Scientist: The site on our target, a HicB family antitoxin of a type II toxin-antitoxin system from the PVC group, mixes aromatic rings, exposed backbone and acidic side chains. How can a helical minibinder satisfy all three?

The target sequence: MKLKITAQIHREGKWFVAFCPEFPEANGQGETVEECVQSLRDAIELLLEDRREDATRMMPKDTQVLDLA

The starting binder: SEEEVEEARRVLELQVENARNNINKLKKKIKESEEGDKELKRELKRYKRFSKKQLKRAGKKFIKAFEESGDKEALKKIKKIVKEELKKLKKVQ

Folding the sequences together gives this model.
Amino acid sequence: MKLKITAQIHREGKWFVAFCPEFPEANGQGETVEECVQSLRDAIELLLEDRREDATRMMPKDTQVLDLA
Amino acid sequence: SEEEVEEARRVLELQVENARNNINKLKKKIKESEEGDKELKRELKRYKRFSKKQLKRAGKKFIKAFEESGDKEALKKIKKIVKEELKKLKKVQ
């Protein structure tokens, strides 16, 4: 089961822009809705990866990485 | 085209404004904490780092799109715009 997120998609001319209320730090953009959504997913993955690296620096021996699939 | 370049500029400006708003929210939380919450300061530093990575990635995608279009003038303009928006983001921080 994959994580569910909300994509708020806006249009600027030929470009689409995405924002995510669950991850307000992350943005997506693209020439199509599909590209824009994938861009937002990539941004969220980057954000979560960055957060995970900080967490594991604190307690590397006790750290477990879990897939929520 | 010039219209497409300006549309891309607006997208990048929206991302910078979003980053500014989020940074200001974190700065306000830090100011309101009585002891200078170390976790909030760490979160701000992480977000500043992330926001730069995200804007750079967006800039690279626009540059690639205009490279593929073959419009050399638009490509020159979008490269300049990306540089300008990155400078704006650094000033917010």

Colleague: Each substitution offers a clue. The structures and binding effects, however believable, are computed rather than measured.

Scientist: Take E4D. In the binder's first helix, Glu4 forms a salt bridge with target Lys14.

Colleague: Predicted binding is essentially unchanged. The shorter aspartate keeps the bridge, so either acid seems to serve.

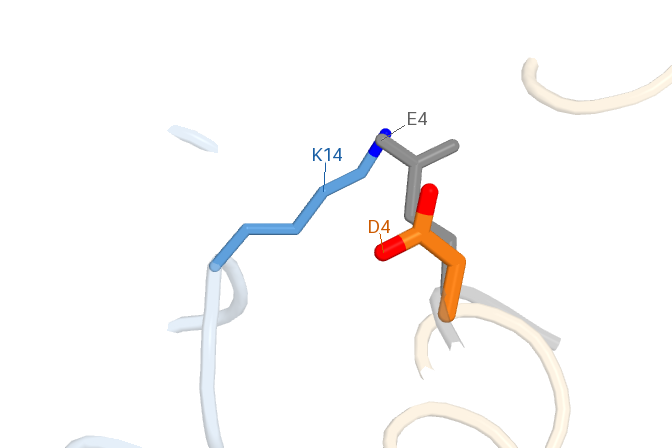
E4D beside target Lys14, with the old side chain gray, the new one orange and target residues blue. Throughout, dashed lines are the polar contacts of just the one model drawn; only those that persist from model to model count as bonds in the text.

Scientist: What about E4W+Q54K? Besides Glu4, this replaces second-helix Gln54, which touches target Ala26 and hydrogen-bonds to Glu25 and Asn27.

Colleague: The pair is predicted to diminish binding sharply. No reliable bound arrangement emerges, so contacts cannot tell us which substitution is responsible.

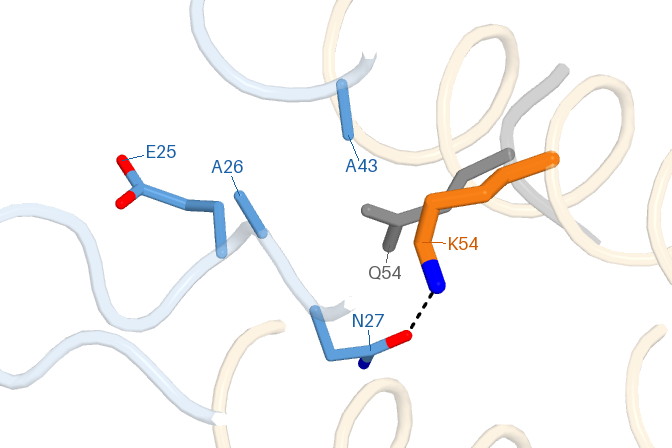
Q54K with target Glu25, Ala26, Asn27 and Ala43.

Scientist: And E7Y+R10K? Binder Glu7 touches target Glu12, Gly13 and the Lys14 backbone, while binder Arg10 pairs with Glu12.

Colleague: Binding is predicted to hold steady. Both replacements still touch Glu12, but the backbone hydrogen bond and salt bridge disappear, suggesting these are dispensable or compensated.

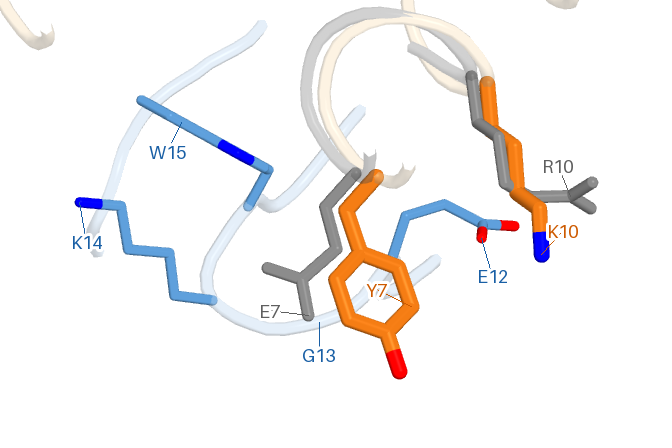
E7Y+R10K with target Glu12, Gly13, Lys14 and Trp15.

Scientist: S33A changes a binder loop residue with no lasting target contact.

Colleague: It is predicted to diminish binding. Alanine makes no contact either, and although packing shifts around target Trp15 and Gln29, the cause is unclear.

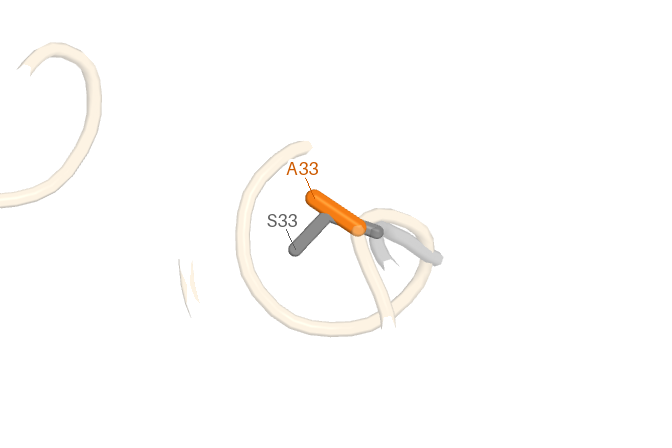
S33A, with the old binder laid onto the new pose.

Scientist: Then E7M+N22H+R57Q? Alongside Glu7, binder Asn22 hydrogen-bonds to the target's Pro24 backbone, and binder Arg57 grazes its helix.

Colleague: Together they diminish predicted binding. Met7 and His22 touch the target without the old backbone bonds, and Gln57 only skims it. Lost polar contacts may add up.

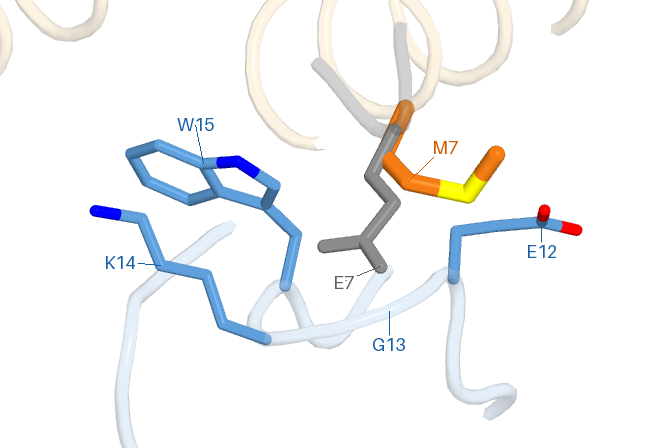
E7M with target Glu12, Gly13, Lys14 and Trp15.

Scientist: How does Q15I+R46Q fare? Binder Gln15 touches target Asn27 and hydrogen-bonds to Gln29. Binder Arg46 forms a salt bridge with target Asp54.

Colleague: This is predicted to boost binding and becomes the working design. Ile15 rests against target Val17, Phe19 and Asn27, while Gln46 hydrogen-bonds to Asp54. Covering that greasy strand surface plausibly helps, though neither substitution is tested alone.

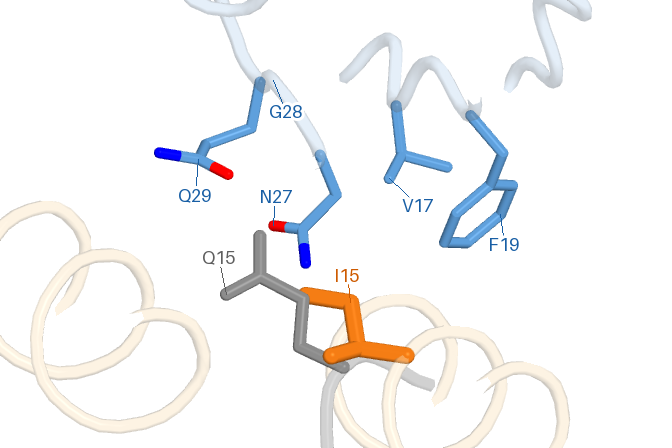
Q15I with target Val17, Phe19, Asn27, Gly28 and Gln29.

Scientist: From there, E7K+F62I+A65Q? Binder Glu7 lies against target Glu12 and Gly13, and second-helix Phe62 and Ala65 against target Trp15.

Colleague: Predicted binding falls steeply. Those contacts persist, and Gln65 adds a hydrogen bond to target Glu31. Perhaps the replacements fit Trp15 less well, but the contacts hardly explain such a drop.

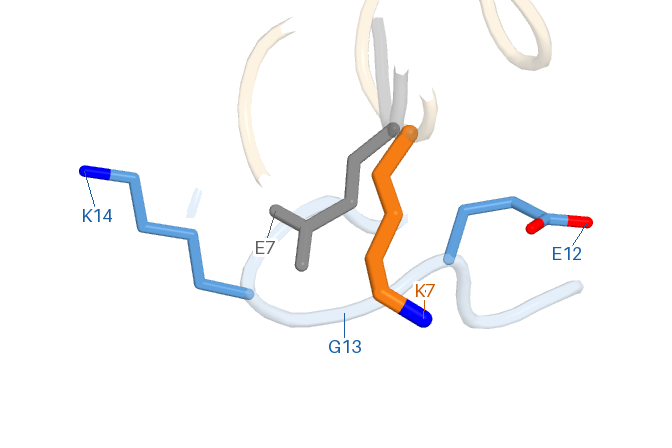
E7K with target Glu12, Gly13 and Lys14.

Scientist: R57P+F62W+A65Q alters those same neighbors of Trp15, plus binder Arg57, which now hydrogen-bonds to target Asn27 and Ser39.

Colleague: The combination is predicted to diminish binding. Trp62 keeps contact with Trp15, Gln65 scarcely reaches it, and Pro57 loses hold of the target. Proline may also distort the helix.

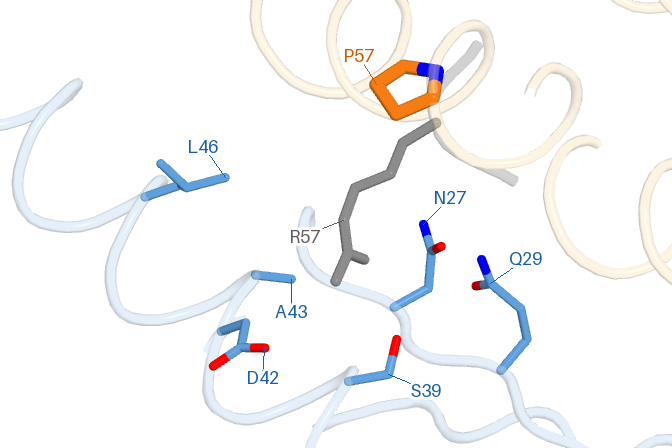
R57P with target Asn27, Gln29, Ser39, Asp42, Ala43 and Leu46.

Scientist: What of R42A+F50E? Binder Arg42 brushes target Met58, and binder Phe50 lies against target Glu25, Leu46, Leu47 and Asp50.

Colleague: The prediction shows little change in binding. Ala42 makes no steady contact, and Glu50 loses Leu46 and sits near the like-charged Asp50. The contacts don't explain this tolerance.

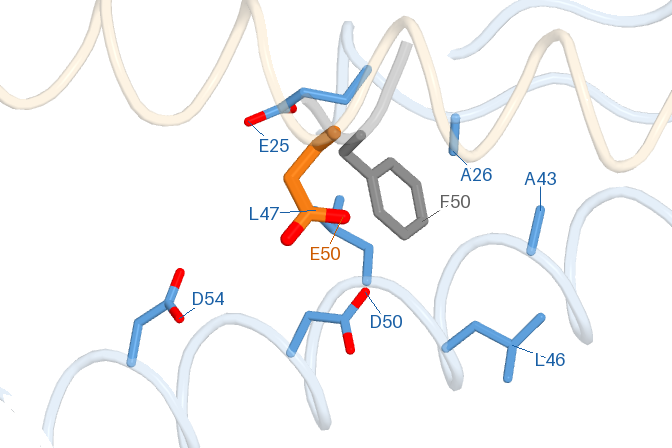
F50E with target Glu25, Ala26, Ala43, Leu46, Leu47, Asp50 and Asp54.

Scientist: Consider R10H+N22V+A58T. Binder Arg10 pairs with target Glu12, Asn22 grazes target Pro24, and Ala58 touches target Gln29.

Colleague: These are predicted to diminish binding. His10 and Thr58 hydrogen-bond to their partners and Val22 meets Pro24, but binder Tyr47 and Arg57 lose backbone bonds. Beta-branched valine and threonine may sit awkwardly in the helices.

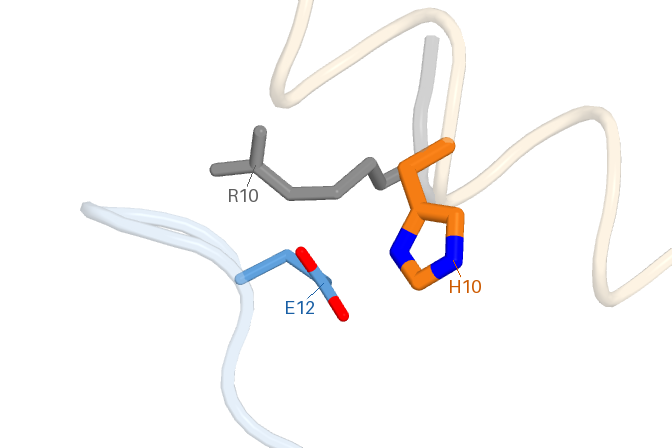
R10H with target Glu12.

Scientist: And N22A+Q46S+F50L? Binder Asn22 skims Pro24, Gln46 bonds to target Asp54, and Phe50 covers the target's Leu46 and Leu47.

Colleague: Weaker binding is predicted. Ala22 still skims Pro24, Ser46 switches to target Asp50, and Leu50 loses Leu46. Since glutamate at 50 was tolerated, losing the ring is not a sufficient explanation.

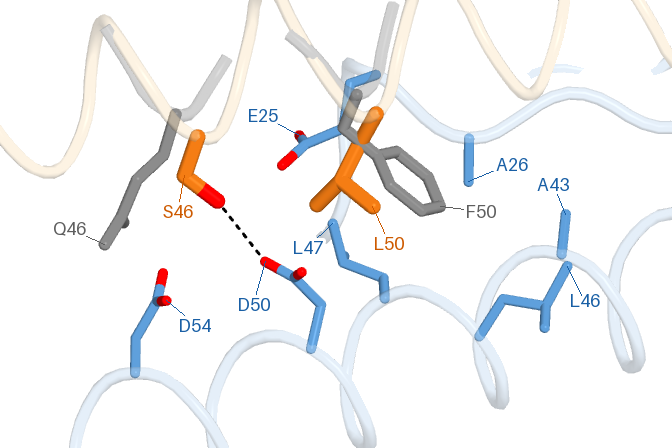
F50L+Q46S with target Glu25, Ala26, Ala43, Leu46, Leu47, Asp50 and Asp54.

Scientist: N22D+A65V revisits the binder residues beside target Pro24 and Trp15.

Colleague: Predicted binding stays about level. Asp22 remains marginal and Val65 keeps contact with Trp15, which apparently accepts a somewhat larger nonpolar neighbor.

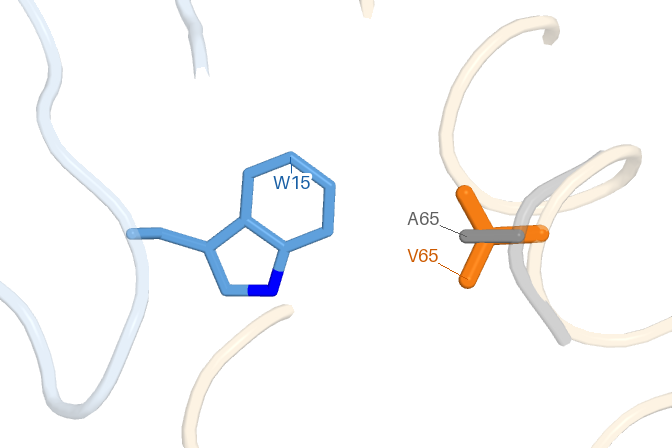
A65V with target Trp15.

Scientist: What does Y47F do? Binder Tyr47 lies against target Pro24 and Glu25 and hydrogen-bonds to the Pro24 backbone.

Colleague: Removing the hydroxyl is predicted to boost binding, so Phe47 joins the working design. The ring keeps both contacts, and binder Asn18 now bonds to that backbone. The hydroxyl may have been competing with Asn18.

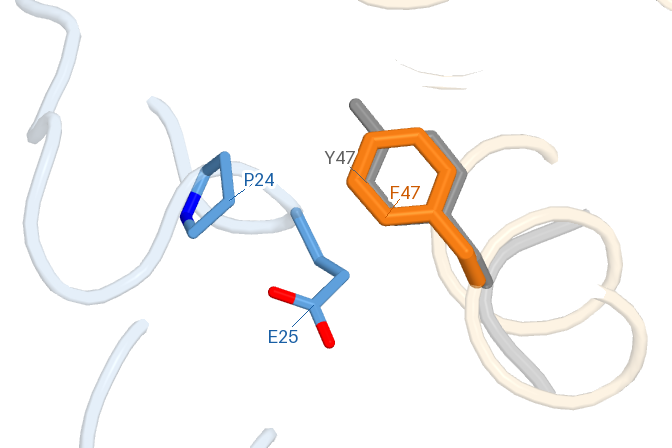
Y47F with target Pro24 and Glu25.

Scientist: Now E7K+R10K+V11E. All three binder residues touch target Glu12, and Val11 also touches Val17.

Colleague: They are predicted to diminish binding greatly. The binder shifts: all three meet target Trp15, Lys7 pairs with target Glu31 and Glu35, and binder Leu14 and Ile15 leave Phe19. Placing a charge against Val17 may dislodge the helix.

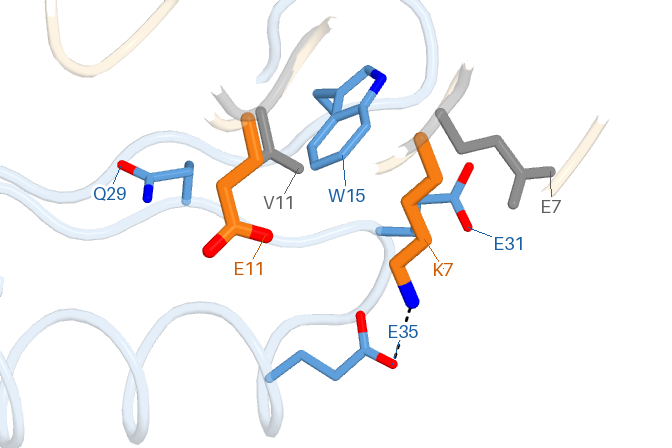
E7K+V11E with target Trp15, Gln29, Glu31 and Glu35, the old binder laid onto the new pose.

Scientist: L14Y+Q46Y+K61L? Binder Leu14 touches target Glu12 and Phe19, and Gln46 bonds to Asp54. Binder Lys61 touches target Trp15, bonds to the Gln29 backbone and pairs with Glu35.

Colleague: This set diminishes binding in the prediction. The replacements retain packing, but the hydrogen bonds and salt bridge vanish, which probably contributes.

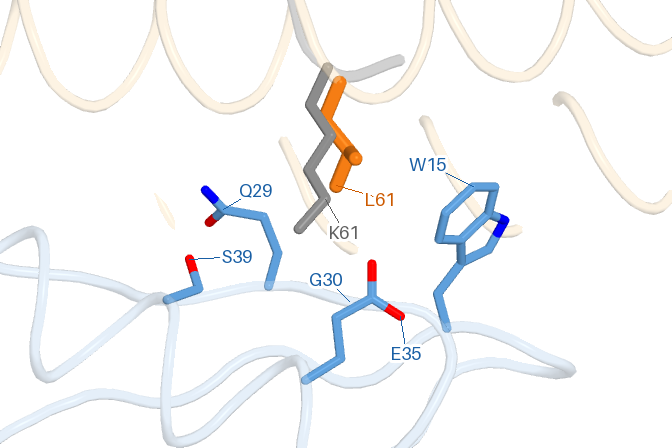
K61L with target Trp15, Gln29, Gly30, Glu35 and Ser39.

Scientist: How about K48E+K53R+Q54M? Binder Lys48 has no steady partner, Lys53 pairs with target Asp50, and Gln54 touches target Ala26 and bonds to the Asn27 backbone.

Colleague: A boost in binding is predicted, and all three enter the working design. Glu48 stays clear of the target, Arg53 lies against target Leu46, and Met54 against Ala26. Nonpolar packing may outweigh the lost polar bonds, but the credit cannot be divided.

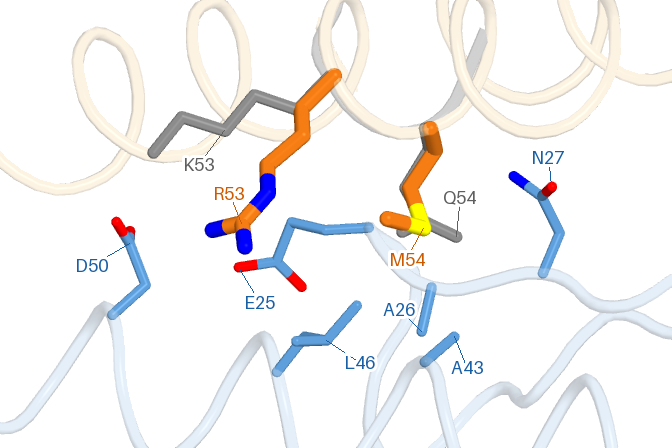
Q54M+K53R with target Glu25, Ala26, Asn27, Ala43, Leu46 and Asp50.

Scientist: And A8M+R20K+A65I? Of these binder residues, only Ala65 steadily touches the target, at Trp15.

Colleague: Predicted binding barely moves. Met8 and Ile65 both meet Trp15, and Lys20 stays free. Binder Leu14 loses Phe19 and Asn18 its backbone bond, perhaps offsetting any gain.

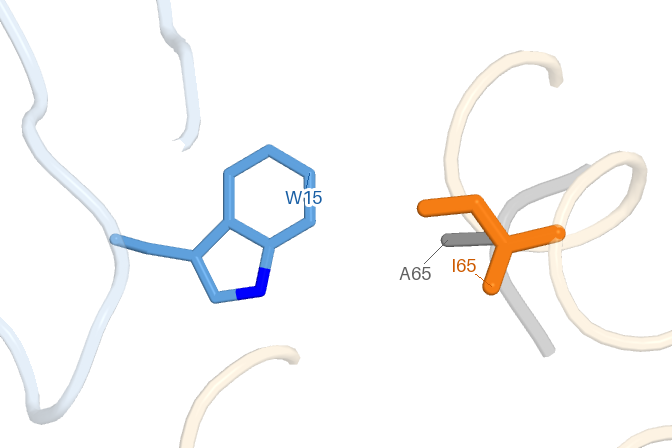
A65I with target Trp15.

Scientist: E39D shortens a second-helix residue with no regular target contact.

Colleague: No appreciable change in binding is predicted. Aspartate keeps the charge and likewise stays off the interface.

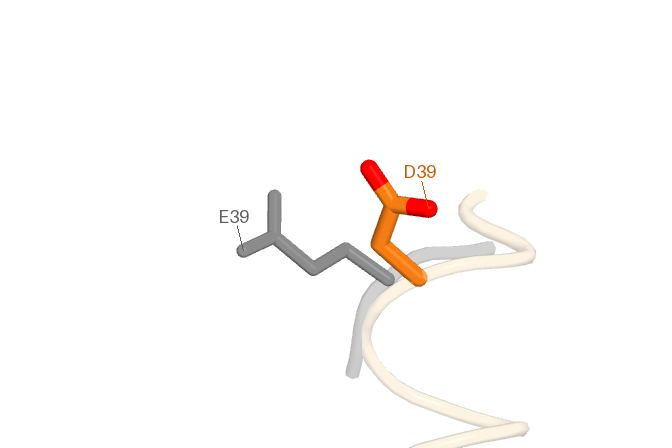
The binder substitution E39D.

Scientist: Which design comes out best?

Colleague: The one carrying Q15I+R46Q+Y47F+K48E+K53R+Q54M, predicted to bind far better than the start, with a confidently modelled interface.

Its sequence: SEEEVEEARRVLELIVENARNNINKLKKKIKESEEGDKELKRELKQFERFSKRMLKRAGKKFIKAFEESGDKEALKKIKKIVKEELKKLKKVQ

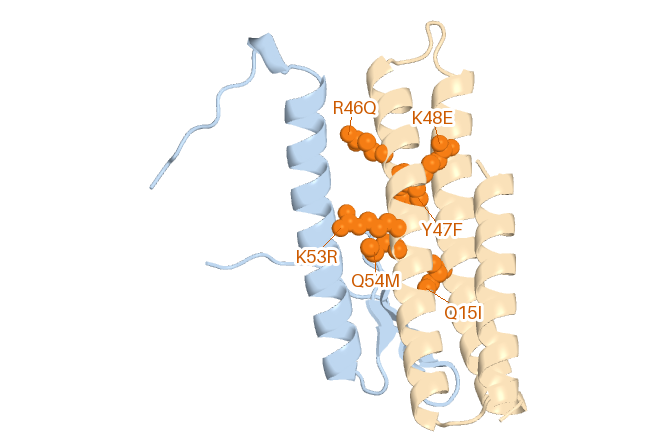
The final complex, target pale blue and binder pale orange, with side chains that differ from the start as orange spheres.

Scientist: So what does this target want?

Colleague: The predictions favor nonpolar binder residues at 11, 14 and 15 over the target's Val17 and Phe19, and Phe47 against its Pro24, with Asn18 bonding to the backbone there. They favor Met54 on target Ala26, Arg53 on Leu46, and Phe62 with a nonpolar residue at 65 beside Trp15.

Polar contacts complete the favored design: binder Arg10 to target Glu12, Gln46 and Arg49 to Asp54, Arg57 to Asn27 and Ser39, and Lys61 to Glu35.

The predictions disfavor a hydroxyl on the ring at 47 and alanine at 33. Combinations with lysine at 7 or 54, glutamate at 11, proline at 57, leucine at 61 or glutamine at 65 also fare poorly, though none of those substitutions is judged alone.